# Minibinder design against L-threonylcarbamoyladenylate synthase

The target is L-threonylcarbamoyladenylate synthase from unclassified Candidatus Saccharibacteria.

Target sequence: MIIFPDTDHPKLHDILRDGAIGVIKTDTLYGLVGRAEDEKAVEKIYSVKHRDTTKPLIVLVADEAQLFDPLPAVLSSTIDNYWPGPNSIIFESPSAPKWLRRSGSTVAYRMPANENLKRLLLEVGPLVAPSANREGEPPLEIGLQAEAYFGDEIDFIVDGGLVLDGQPSHLYHVTSGGDMEKVR

Starting binder: MKDRVEELYEETLALAESLPDERYAKLVRFIWNWGLDGMTRAQAIEFLEDARAERRRKVAEANR

All structures and binding effects here are model predictions, and experiments might show something different.

## Mutant 1: Trp32→Gln

Trp32, in the binder's second helix, rests against target Lys55. With Gln in its place, the mutant underperforms the starting design by a wide margin in silico. No reliable complex is predicted. The broad indole probably covers the aliphatic stem of the lysine in a way that a smaller, polar amide cannot.

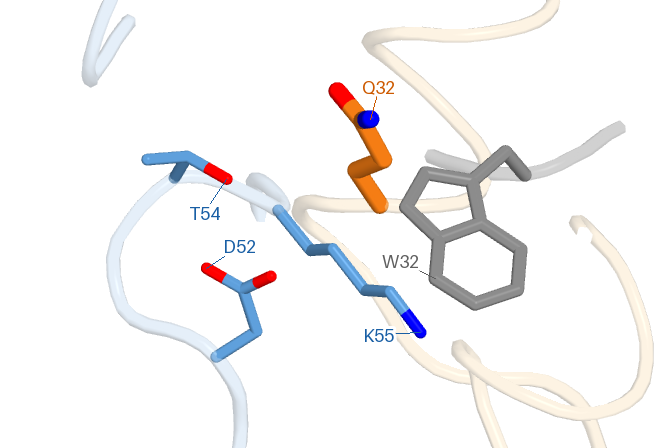
Trp32→Gln overlaid on the parent pose near target Asp52, Thr54 and Lys55, with the old side chain gray, the new one orange and target residues blue. Each close-up shows one of several predicted models, with close polar atoms joined by dashes; some don't hold up in repeat predictions, and the text doesn't count them.

## Mutant 2: Phe47→Leu

Phe47, in the binder's third helix, lies against target Arg184. The Leu mutant is far inferior by the score to the parent sequence, the best design so far. Its placement on the target is uncertain. A flat ring may suit the arginine better than a branched chain does, or it may support the binder's own fold.

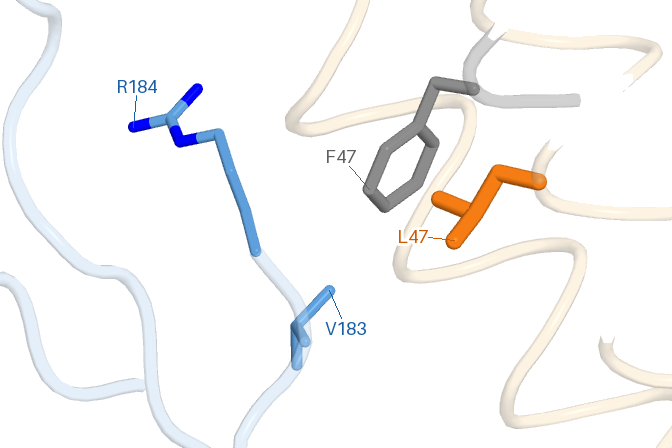
Phe47→Leu overlaid on the parent pose, with target Val183 and Arg184.

## Mutant 3: Trp32→Asn

Asn replaces the binder tryptophan that contacts target Lys55. This mutant is expected to be a much weaker binder, and it has no dependable docked arrangement. Asn and Gln fare alike, which suggests that the position needs a large nonpolar or aromatic surface.

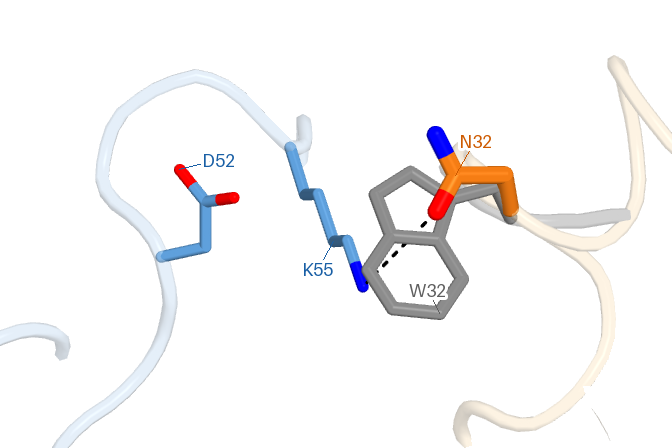
Trp32→Asn beside target Asp52 and Lys55.

## Mutant 4: Trp34→Val

Binder Trp34, in the second helix, sits among target Pro56, Ile90, Thr106, Val107 and Ala108, and its backbone hydrogen-bonds to target Arg184. The Val mutant underperforms heavily in silico. The model cannot place it with confidence, plausibly because valine is too short to fill this largely hydrophobic pocket.

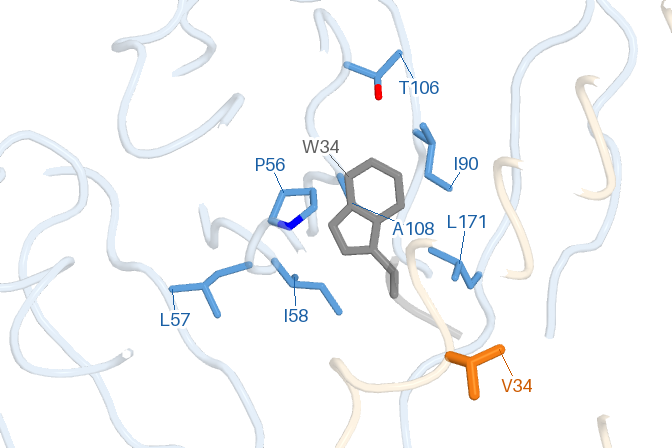
Trp34→Val overlaid on the parent pose, with target residues including Pro56, Ile90, Thr106 and Ala108.

## Mutant 5: Asp37→Glu

Asp37 is in the loop after the binder's second helix. On the target, it forms a salt bridge with Arg51, touches Pro130 and hydrogen-bonds to Ser131, while its backbone bonds to Arg184. The Glu mutant is about level with the parent sequence by the score and is not kept. Glu retains these contacts and also reaches target Lys49, but it comes close to the like charge of target Glu135. The two effects may cancel.

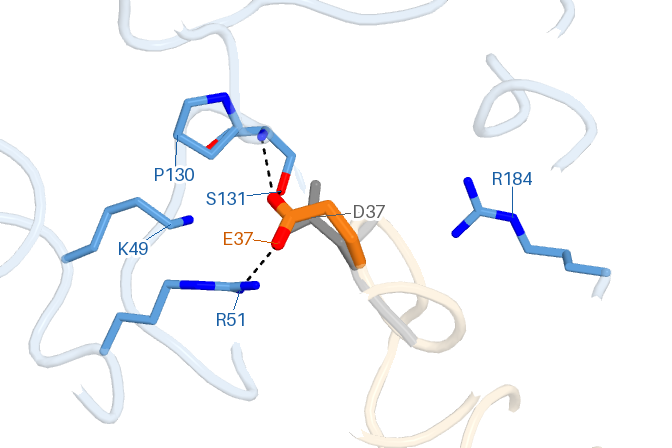
Asp37→Glu with target Lys49, Arg51, Pro130, Ser131 and Arg184.

## Mutant 6: Ala14→Glu

Ala14, in the binder's first helix, has no lasting contact with the target. The substitution makes essentially no difference in silico, so the parent sequence stays. Glu14 also sits clear of the interface, which probably explains the tolerance.

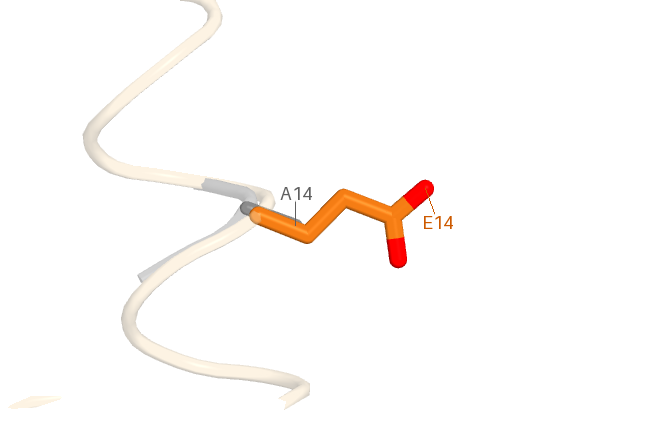
Ala14→Glu, with no target residue near enough to be drawn.

## Mutant 7: Asn33→Tyr

Binder Asn33, in the second helix, touches target Pro56 and makes a backbone hydrogen bond to target Arg51. With Tyr here, the design is expected to be a weaker binder. The new residue keeps both interactions and adds contact with target Thr54 and Lys55, so the contacts do not explain the decline.

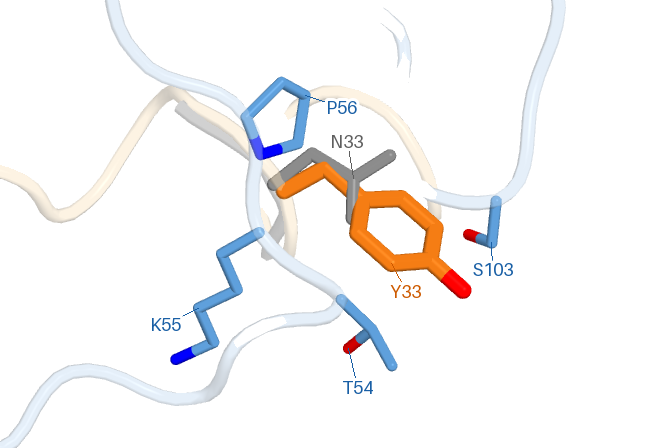
Asn33→Tyr with target Thr54, Lys55, Pro56 and Ser103.

## Mutant 8: Phe30→Lys

Phe30, in the binder's second helix, lies across target Ile90, His173 and Val183. By the score, the Lys mutant is greatly inferior. No trustworthy binding mode emerges, perhaps because a long, charged side chain is costly to bury against this mostly nonpolar patch.

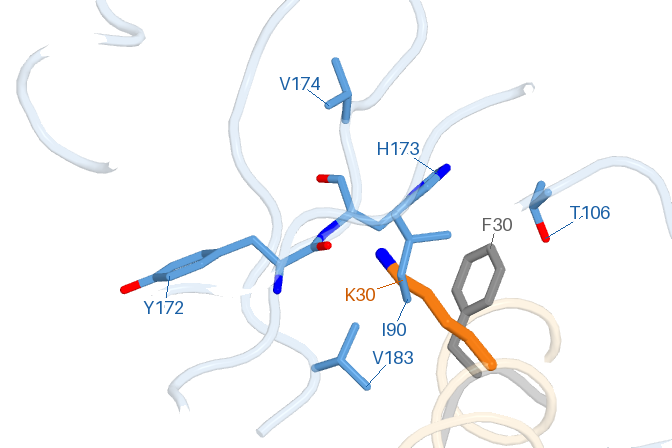
Phe30→Lys overlaid on the parent pose, with target residues including Ile90, His173 and Val183.

## Mutant 9: Trp34→Tyr

Tyr replaces the binder tryptophan in the pocket formed by target Pro56, Ile90, Thr106, Val107 and Ala108. The mutant outperforms the parent sequence in silico and takes its place. Tyr34 retains most of the nonpolar contacts and the backbone bond to target Arg184, and now hydrogen-bonds to both the side chain and the backbone of target Thr106. Elsewhere, binder Ile31 meets target Val183, while binder Asn33 loses contact with target Pro56. The ring likely supplies the bulk that valine lacks, and the hydroxyl satisfies polar groups in the pocket.

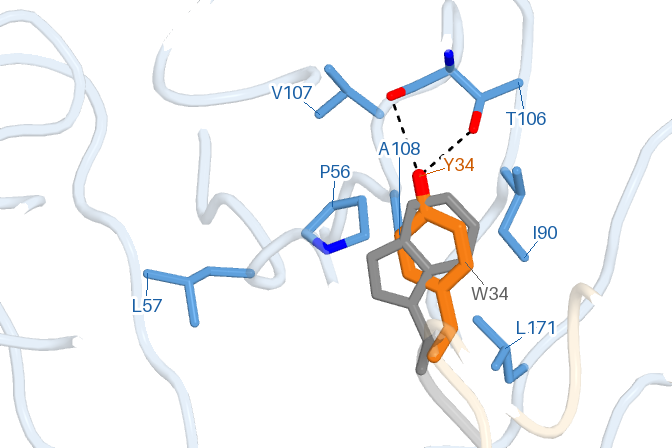
Trp34→Tyr with target residues including Pro56, Ile90, Thr106, Val107 and Ala108.

## Mutant 10: Arg41→Trp

Arg41, at the start of the binder's third helix, only grazes target Gly136. The Trp mutant is superior by the score and becomes the parent sequence. Trp41 lies against target Glu135 and Gly136, with a backbone-to-backbone hydrogen bond to the glycine, and binder Asn33 regains target Pro56. Glycine leaves the loop backbone exposed, which probably gives the flat indole a good surface to rest on.

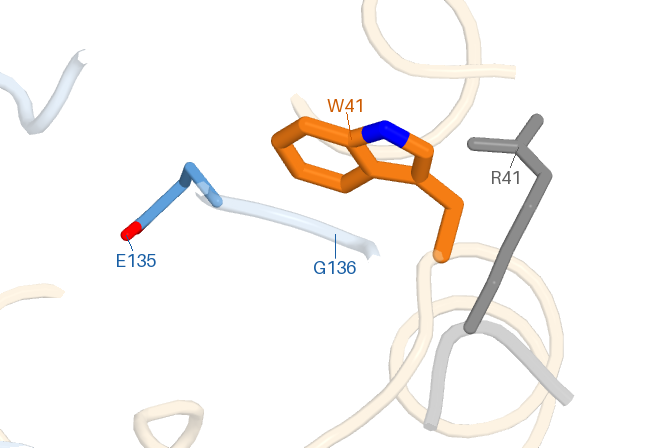
Arg41→Trp beside target Glu135 and Gly136.

## Mutant 11: Phe30→Gln, Gly35→Ser, Asp37→Asn, Phe47→Leu

In the parent sequence, binder Phe30 covers target Ile90, His173 and Val183, and the backbone of binder Gly35 bonds to target Arg184. Binder Asp37 pairs with target Lys49 and Arg51 and bonds to target Ser131, while binder Phe47 just brushes target Val183. The combined mutant is expected to be a far weaker binder and is dropped. It cannot be positioned reliably. Phe47→Leu is very damaging alone in mutant 2 and could be enough, although losing the charge at position 37 may add to the cost. The separate effects cannot be resolved.

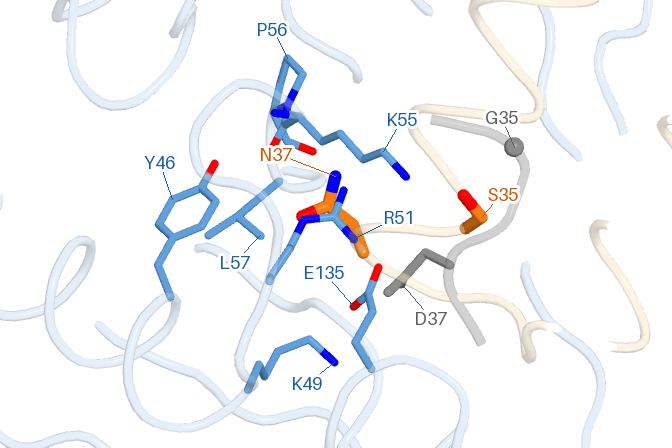
Asp37→Asn and Gly35→Ser overlaid on the parent pose, with target residues including Lys49, Arg51, Lys55 and Glu135.

## Mutant 12: Lys26→Leu

Lys26, in the binder's second helix, makes no persistent target contact. In silico, the Leu mutant performs much like the parent sequence, which is retained. Leu26 only skims target His173, apparently too lightly to matter.

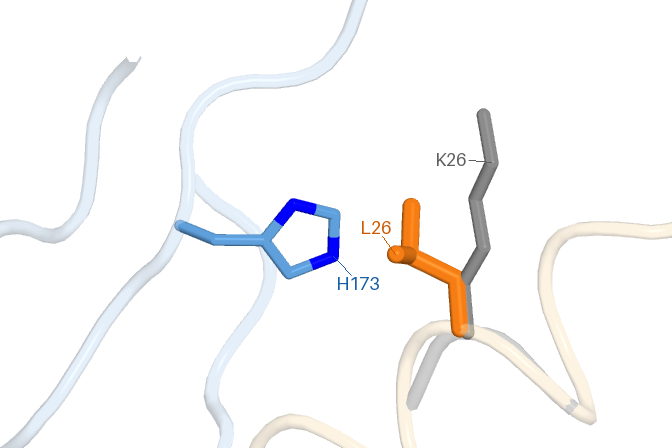
Lys26→Leu beside target His173.

## Mutant 13: Asn33→Phe

Binder Asn33 touches target Pro56 in the current parent sequence. Placing Phe here leaves predicted binding about the same, and the substitution is not adopted. The ring trades that contact for target Thr54 and Lys55. Phe fares better than Tyr does in mutant 7, but the parent sequences differ, so the hydroxyl is not necessarily the cause.

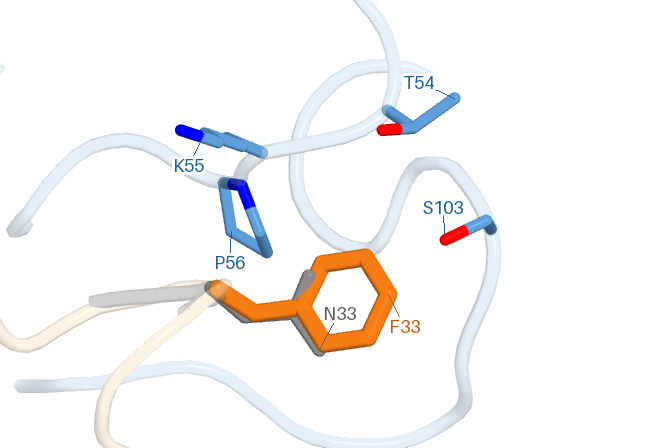
Asn33→Phe with target Thr54, Lys55, Pro56 and Ser103.

## Mutant 14: Leu36→Val

Leu36, at the end of the binder's second helix, has only marginal contact with target Arg184. The Val mutant underperforms in silico and is set aside. Val36 lightly touches target Lys55 instead. Binder Tyr34 loses a hydrogen bond to the backbone of target Val107, and binder Asp37 loses its salt bridge to target Lys49 and its contact with target Pro130. The shorter, β-branched residue may distort the helix end that positions these neighbors.

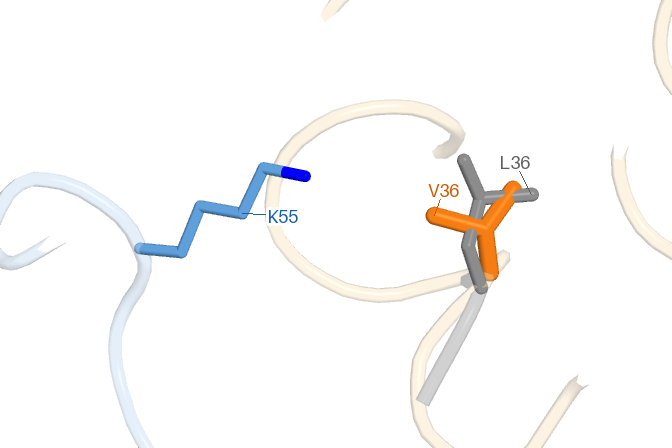
Leu36→Val beside target Lys55.

## Mutant 15: Lys26→Leu, Phe30→Ser, Ile31→Met, Asn33→Phe

These substitutions all fall in the binder's second helix. Beforehand, Lys26 has no stable partner, Phe30 covers target Ile90, His173 and Val183, Ile31 touches target Val183, and Asn33 touches target Pro56. The mutant is expected to be a stronger binder, and the whole set passes into the parent sequence.

Binder Leu26 now rests on target His173 and Thr175. Binder Ser30 hydrogen-bonds to that histidine and, like binder Met31, contacts target Val183. Binder Phe33 spans target Thr54, Lys55 and Pro56. Binder Arg23 gains contact with target Thr175 and a salt bridge to target Glu181, while binder Tyr34 loses its backbone bond to target Arg184.

Small, uncharged serine may let the helix settle closer to the target, which lysine at position 30 would not allow. No single substitution can be credited, however: Leu26 and Phe33 are each neutral alone, and Ser30 and Met31 are not tested separately.

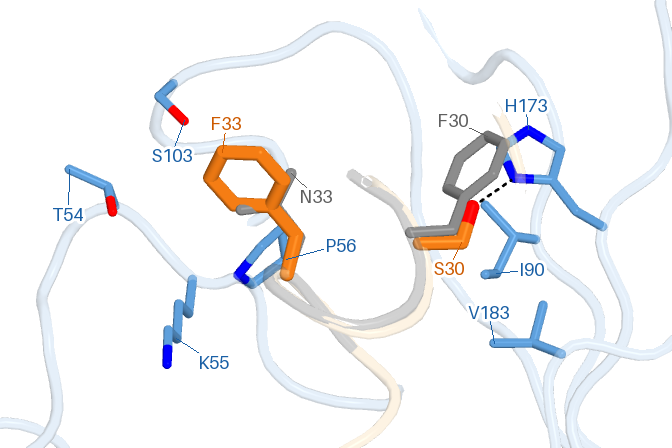
Asn33→Phe and Phe30→Ser with target residues including Thr54, Lys55, Pro56, His173 and Val183.

## Mutant 16: Asp37→Glu

Binder Asp37 now forms salt bridges with target Lys49 and Arg51, alongside its contacts with target Pro130, Ser131 and Arg184. The Glu mutant ties with the parent sequence by the score, near enough, and Asp stays. Glu reproduces the same contacts. Together with mutant 5, this suggests that the site accepts a carboxylate of either length.

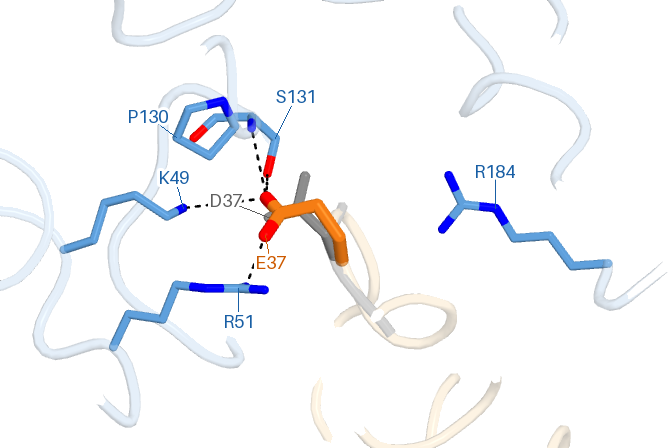
Asp37→Glu with target Lys49, Arg51, Pro130, Ser131 and Arg184.

## Final design

The best design is mutant 15, which carries Lys26→Leu, Phe30→Ser, Ile31→Met, Asn33→Phe, Trp34→Tyr and Arg41→Trp. It far outperforms the starting binder in silico, and its interface is predicted with confidence.

Final sequence: MKDRVEELYEETLALAESLPDERYALLVRSMWFYGLDGMTWAQAIEFLEDARAERRRKVAEANR

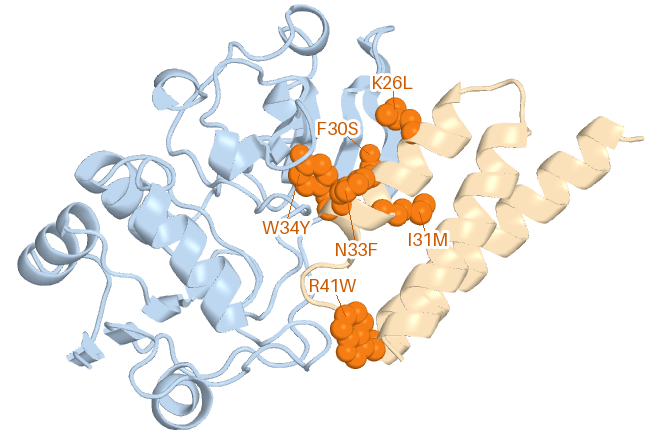
The final complex, with the target pale blue, the binder pale orange and side chains that differ from the start shown as orange spheres.

## What the predictions favor

The binder's second helix and the loop after it carry most of the interface. The predictions favor an aromatic ring at binder position 34, preferably Tyr, which fills the pocket between target Pro56, Ile90 and Ala108 and hydrogen-bonds to target Thr106 and Val107. They also favor binder Trp32 against target Lys55, Trp41 on the target's Glu135–Gly136 loop, and Phe47 near target Arg184. Either Asp or Glu serves at binder position 37, facing target Lys49, Arg51 and Ser131.

On the target strand surface around His173 and Val183, binder Leu26, Ser30 and Met31 are favored as a set, together with Phe33 over target Thr54 to Pro56. In that arrangement, binder Arg23 pairs with target Asp179 and Glu181.

The binder substitutions to avoid, according to the predictions, are Gln or Asn at 32, Val at 34, Lys at 30 and Leu at 47, with smaller penalties for Tyr at 33 and Val at 36.